Client: What is the target, and where does the binder sit?

Consultant: It is a YbaB/EbfC DNA-binding family protein from Actinokineospora. The site is a largely hydrophobic surface where a strand runs beside a helix, with basic residues at its edges.

Client: The target sequence is: MSTPLHNELATALAELREQQERIALAVDTVAKATTTVTTEDRMVEATVDGQGKLTELKFTGRRWRDLAPKELAARLVEVIGKAQEQSSRSSAEVFAGVMPGGVAPSMFDMSDAATVNAEIGAMFDRAVKEWR

The starting design, a 79-residue minibinder, is: MSKESFAELLEMMFDYDPTTFLILAQALLEMAEDDDEDDDTKNALGAISAFARRYLSDDVKGAFGPKFDEFLESVERLL

Predicted starting complex, target first:
Amino acid sequence: MSTPLHNELATALAELREQQERIALAVDTVAKATTTVTTEDRMVEATVDGQGKLTELKFTGRRWRDLAPKELAARLVEVIGKAQEQSSRSSAEVFAGVMPGGVAPSMFDMSDAATVNAEIGAMFDRAVKEWR
Amino acid sequence: MSKESFAELLEMMFDYDPTTFLILAQALLEMAEDDDEDDDTKNALGAISAFARRYLSDDVKGAFGPKFDEFLESVERLL
Repeated sequence: MSTPLHNELATALAELREQQERIALAVDTVAKATTTVTTEDRMVEATVDGQGKLTELKFTGRRWRDLAPKELAARLVEVIGKAQEQSSRSSAEVFAGVMPGGVAPSMFDMSDAATVNAEIGAMFDRAVKEWR
Repeated sequence: MSKESFAELLEMMFDYDPTTFLILAQALLEMAEDDDEDDDTKNALGAISAFARRYLSDDVKGAFGPKFDEFLESVERLL
């Protein structure tokens, strides 16, 4: 026959394990994500991965050929930056959905997720010790 | 866009971020493969080739990582 205290501990441990699984899924989702941003005139399109690293550039039409090199370089930096900002917001939203209290890093990478999972494991270890 | 303008663009983007440079150069190379006789595409290829030749040597292979080696191989394939 289980005591009410043993049942509460078992429930808390199950919830912690489920939280760790949700965070692992969020890490995988972000790792597979891509973000594509296009300039308003649709001249340049930039694609970044879930960590904000540029993976593809695409030029459309012929008007980009009329820009001075400095102007085209500035346009590229701008569209890449917008793609990186959107990727960061999307990643933060994914983690906000699985983190306690909706807390998420302002810009996610894999080391931050691993740190959060380790902290959850430490919270679990402390709870077990305090129970005893 | 002239060959000189493409060369200037490539230098600025390489100084900005070598990974961004590689993606830009690959996009220009793909356009050169698809659009065979365009003057701007020929100028881009010429500028990419000149850039690559300044860094082609056995001593720099691997110095910028495997993606740079892939870029050099792509340029050699088109030449």

What kind of evidence do we have?

Consultant: All the structures and binding effects discussed here are computed, and none is measured.

Client: How does the mutant D40Y, in the binder's third helix, fare?

Consultant: It is predicted to be deleterious. Binder Asp40 forms a salt bridge with target Arg65. Tyrosine lies against Arg65 and neighbouring Trp64 but cannot pair charges, and binder Phe6 loses contact with Trp64. The ring seems a poor trade for the charge, so the starting design remains the parent sequence.

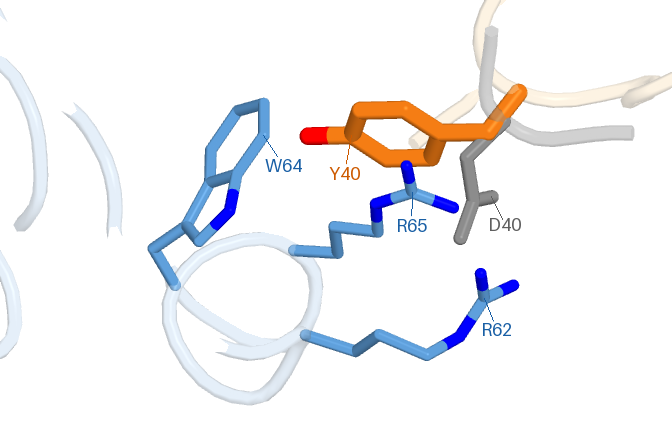
D40Y, with the old side chain in gray, the new one in orange and target Arg62, Trp64 and Arg65 in blue. These views use one predicted model apiece and draw its polar contacts as dashes; the text goes by what most predictions agree on, which may be fewer bonds.

Client: What about S5Y, in the first helix?

Consultant: The modelled interface deteriorates. Serine touches target Pro69, while tyrosine also reaches Leu67 and Ala68 and hydrogen-bonds to the Leu67 backbone. However, binder Leu28 loses target Trp64, so the local gain may cost packing elsewhere.

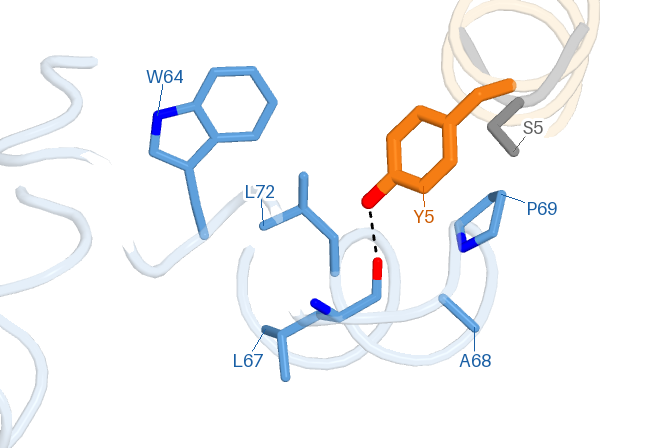
S5Y with target Trp64, Leu67, Ala68, Pro69 and Leu72.

Client: And Q26K, in the second helix?

Consultant: It is predicted to be neutral. The binder shifts, but neither glutamine nor lysine makes a lasting contact with the target. The change is not kept.

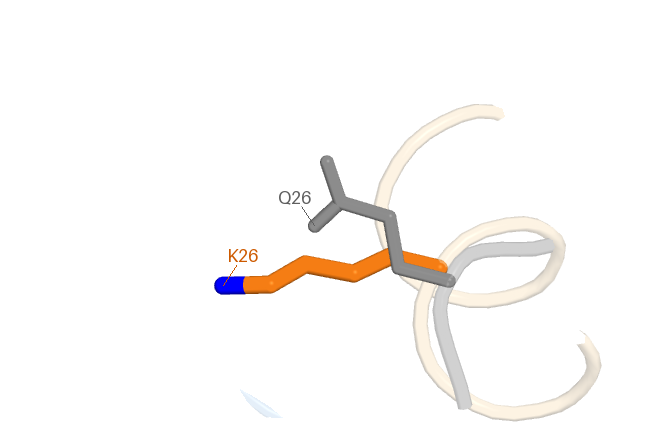
Q26K, with the old binder overlaid on the new pose and no target residue near enough to draw.

Client: What does M13F/A27H do, with a change in each of those helices?

Consultant: It is predicted to diminish binding greatly. Binder Met13 originally meets target Ala73 and Leu76, and binder Ala27 meets Leu57 and Phe59. The mutant cannot be placed reliably. The rings may crowd these hydrophobic contacts, though neither can be blamed individually.

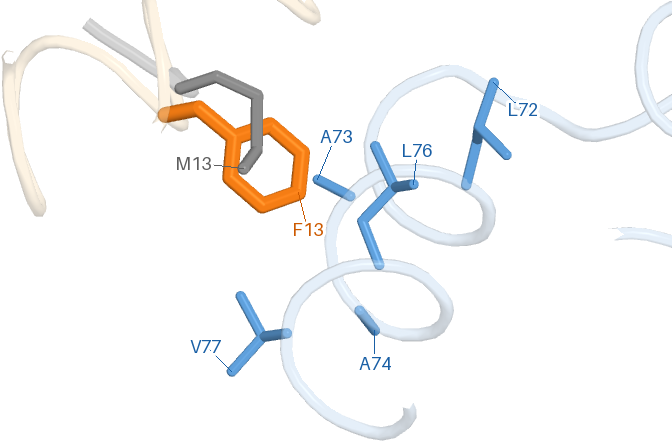
M13F overlaid on the earlier pose, near target Ala73, Leu76 and Val77.

Client: How about T19N/I23V, both in the second helix?

Consultant: This pair is predicted to boost binding and becomes the parent sequence. Binder Thr19 only grazes target Leu54, whereas asparagine hydrogen-bonds to that residue's backbone and rests against Lys53. Valine keeps isoleucine's contacts with target Leu54 through Leu57, although binder Ala27 loses target Phe59. The hydrogen bond is a plausible explanation, but the smaller valine may contribute too.

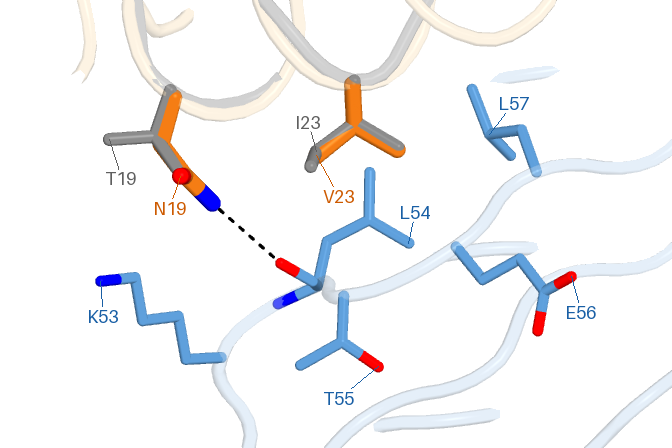
T19N/I23V beside target Lys53 through Leu57.

Client: What happens with L24R, in the same helix?

Consultant: The modelled interface deteriorates sharply. Binder Leu24 sits among target Leu57, Phe59 and Leu76, and with arginine no dependable arrangement emerges. Burying a charge in that hydrophobic patch is probably too costly.

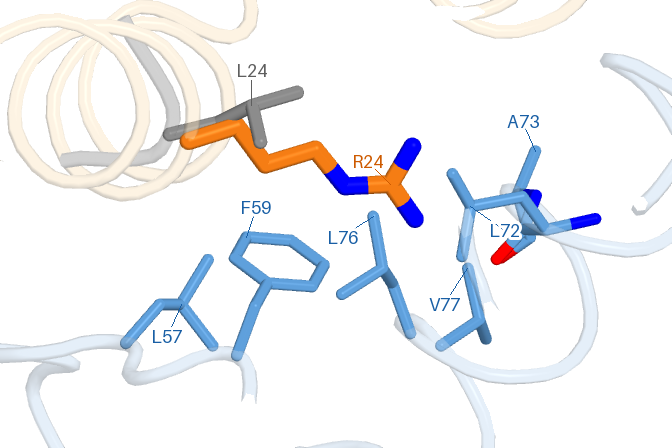
L24R overlaid on the earlier pose, near target Leu57, Phe59 and Leu76.

Client: And Y16R/D40N, in the first and third helices?

Consultant: It is predicted to be deleterious. Arginine touches target Val77, as tyrosine does, and binder Ala27 regains target Phe59. Asparagine stays against target Arg65 but gives up the salt bridge. That echoes D40Y, although either change could be responsible.

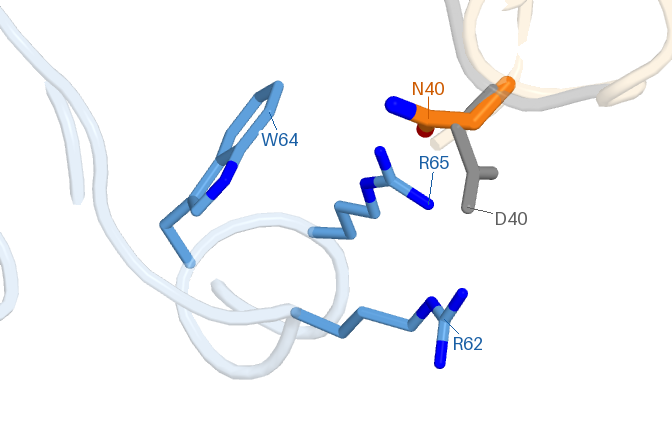
D40N with target Arg62, Trp64 and Arg65.

Client: What about L9Q/D40N, in those same helices?

Consultant: This mutant is predicted to be strongly deleterious. Binder Leu9 normally rests on target Leu72 and Ala73. Now the binder sits differently, with Gln9 just brushing target Glu56, and Asn40 skimming target Val77 in place of the Arg65 salt bridge. Losing a hydrophobic anchor and a charge pair together may unseat it.

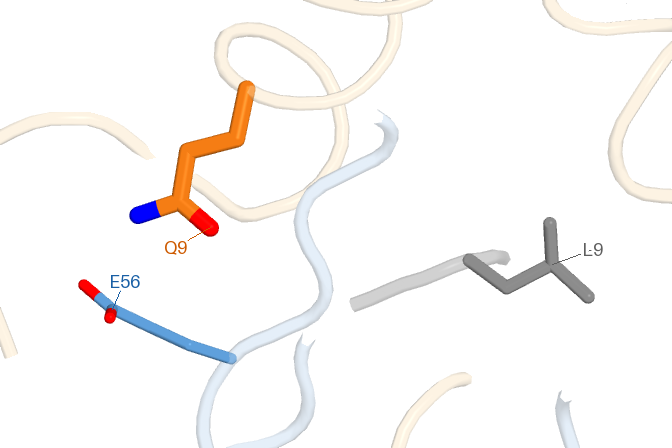
L9Q near target Glu56, with the old binder overlaid on the new pose.

Client: And L9W on its own?

Consultant: It is predicted to diminish binding severely. Leucine's fit against target Leu72 and Ala73 gives way to a complex with no trustworthy placement. Tryptophan is hydrophobic too, so size and shape appear to matter here.

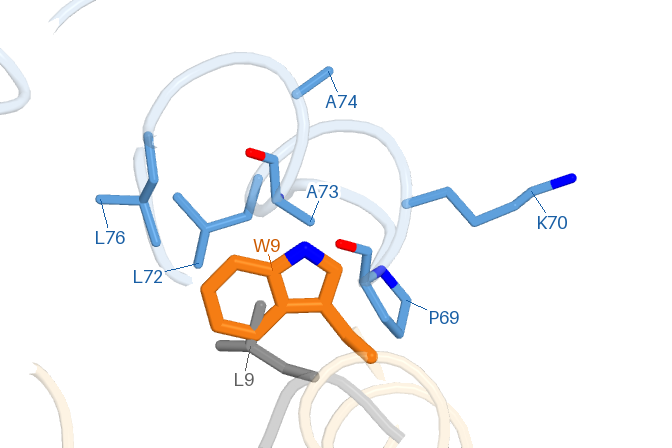
L9W overlaid on the earlier pose, near target Pro69, Leu72 and Ala73.

Client: How does L24W fare?

Consultant: The modelled interface deteriorates greatly. Tryptophan retains leucine's partners, target Leu57, Phe59 and Leu76. Binder Ala27 regains Phe59, while binder Met12 loses target Pro69. The bulk may strain the fit, but the contacts do not explain so large an effect.

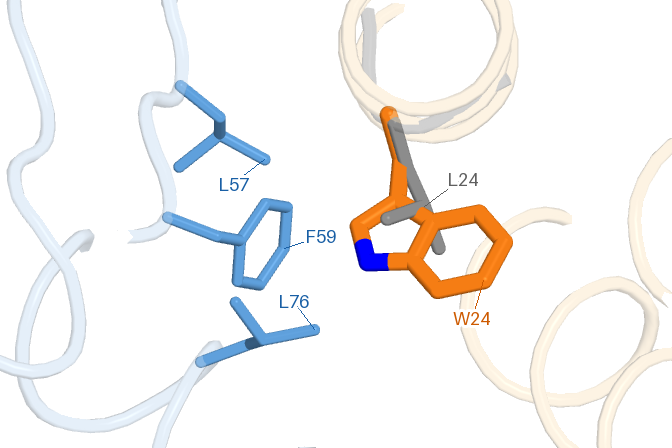
L24W with target Leu57, Phe59 and Leu76.

Client: What does M13Y do in the first helix?

Consultant: It is predicted to be highly deleterious. Methionine lies against target Ala73 and Leu76, whereas the mutant has no convincing bound position. A rigid ring with a polar tip may suit that surface less than a flexible, nonpolar chain.

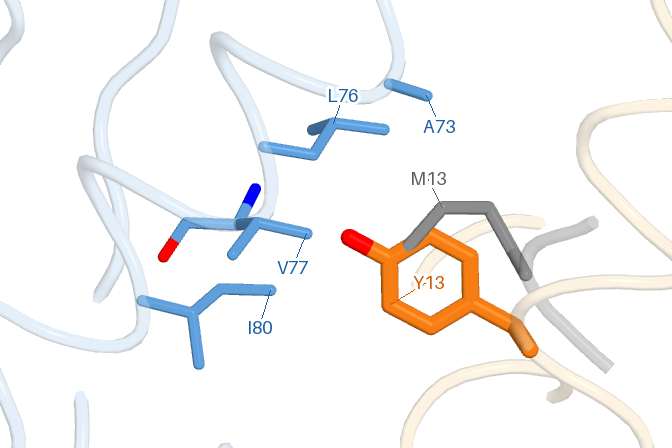
M13Y with target Ala73, Leu76, Val77 and Ile80.

Client: And M13F/D40S?

Consultant: That pair is predicted to diminish binding. Phenylalanine keeps target Ala73 and Leu76 and adds Val77, so a ring can be accommodated here. Binder Ala27 also regains target Phe59. Serine touches target Arg65 without the salt bridge, which may again be the cost, though the two effects cannot be separated.

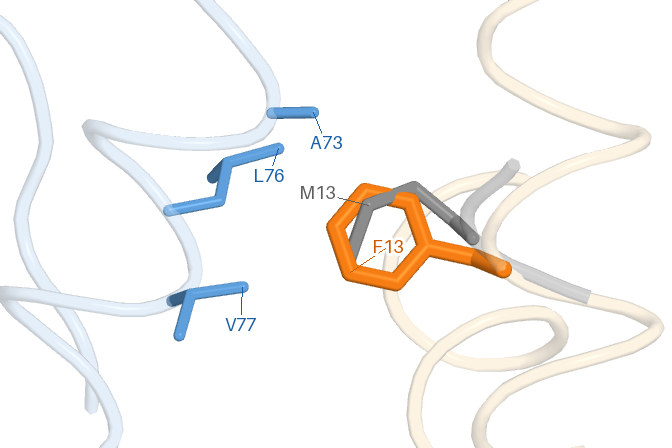
M13F with target Ala73, Leu76 and Val77.

Client: What about F6Y, early in the first helix?

Consultant: It is predicted to be beneficial, and joins T19N/I23V in the parent sequence. Both rings lie against target Trp64. Binder Met1 gains a contact with target Arg65, while binder Leu24 loses target Leu76. Tyrosine preserves aromatic packing while adding a hydroxyl, but the contacts give no clear reason for the benefit.

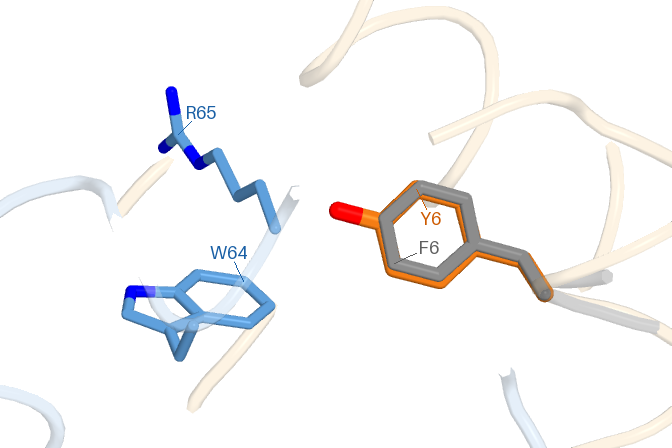
F6Y near target Trp64 and Arg65, with the old binder overlaid on the new pose.

Client: How does T20I/D59E fare, in the second and fourth helices?

Consultant: The modelled interface deteriorates. Isoleucine keeps threonine's contact with target Leu54 and adds Ile80, but binder Met12 loses target Ala73. Neither acid at binder position 59 steadily engages the target.

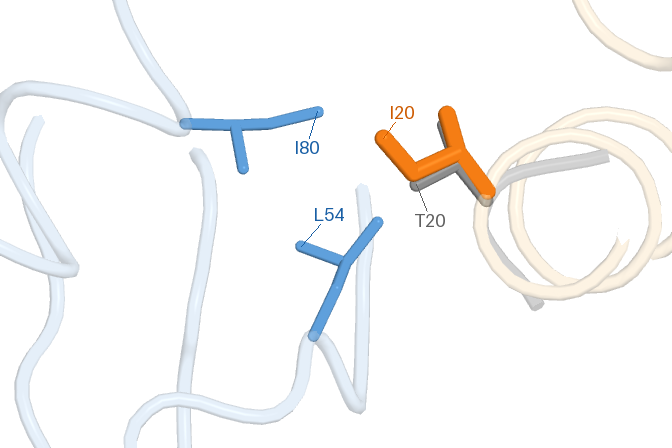
T20I, from T20I/D59E, with target Leu54 and Ile80.

Client: And N19S?

Consultant: It is predicted to diminish binding. Serine loses asparagine's contact with target Lys53 and its hydrogen bond to the Leu54 backbone, although binder Met13 picks up target Val77. Serine, like the original threonine, is probably too short to make that bond.

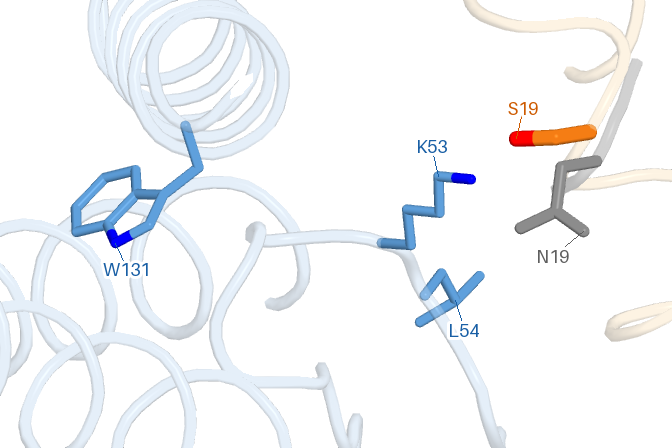
N19S with target Lys53, Leu54 and Trp131.

Client: What does T20I do alone?

Consultant: It is predicted to be deleterious even without D59E. It again adds target Ile80 to the Leu54 contact, and binder Leu24 regains target Leu76, but binder Asp38 loses its salt bridge to target Arg65. The larger side chain may subtly alter how the binder sits.

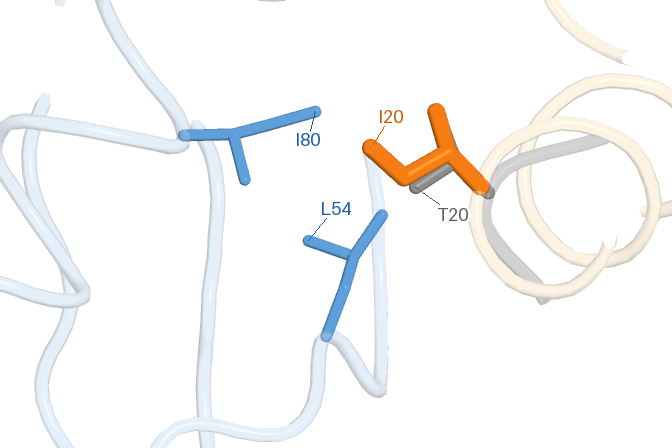
T20I with target Leu54 and Ile80.

Client: What about K67E, in the fifth helix?

Consultant: The modelled interface deteriorates. Lysine has no consistent target partner, and glutamate gains a salt bridge to target Lys53. Meanwhile, the bridge between binder Asp38 and target Arg65 disappears, which may outweigh the new pair.

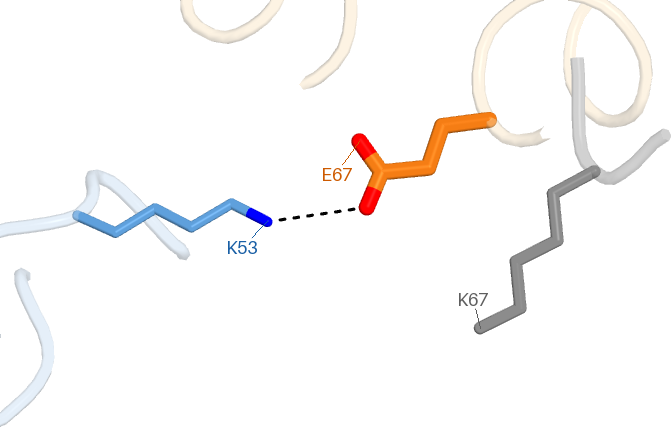
K67E near target Lys53, with the old binder overlaid on the new pose.

Client: Which design comes out best overall?

Consultant: The one carrying F6Y/T19N/I23V. Its interface is modelled with confidence and is predicted to be far better than the starting design's. Its sequence is: MSKESYAELLEMMFDYDPNTFLVLAQALLEMAEDDDEDDDTKNALGAISAFARRYLSDDVKGAFGPKFDEFLESVERLL

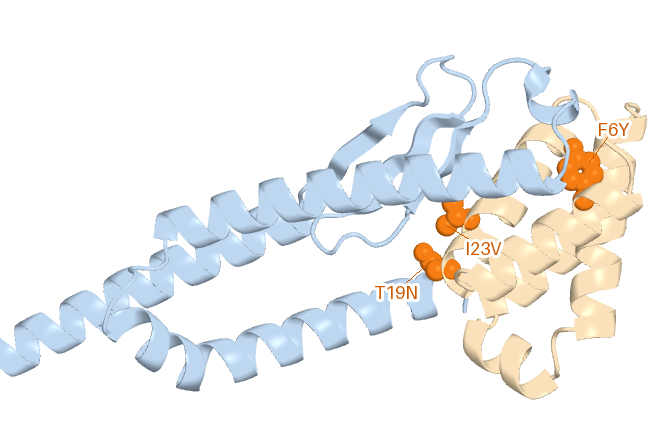
The whole final complex, with the target in pale blue, the binder in pale orange and F6Y/T19N/I23V as orange spheres.

Client: So what does this target want from a binder?

Consultant: The predictions favor two helices presenting moderately sized hydrophobic side chains. Binder Leu9, Met12 and Met13 cover the target helix from Pro69 to Leu76, while Val23, Leu24 and Ala27 cover the target strand around Leu57 and Phe59. Binder Tyr6, Leu28 and Met31 meet target Trp64.

At one edge, they favor asparagine at binder position 19 to reach the target's Leu54 backbone, with threonine rather than isoleucine at 20. At the other, they favor acids, with binder Asp35, Asp38 and Asp40 facing target Arg62 and Arg65.

They argue against tryptophan at binder positions 9 and 24, arginine at 24, tyrosine at 5 or 13, and giving up salt bridges to target Arg65. An added contact is not expected to help much when it disturbs existing ones.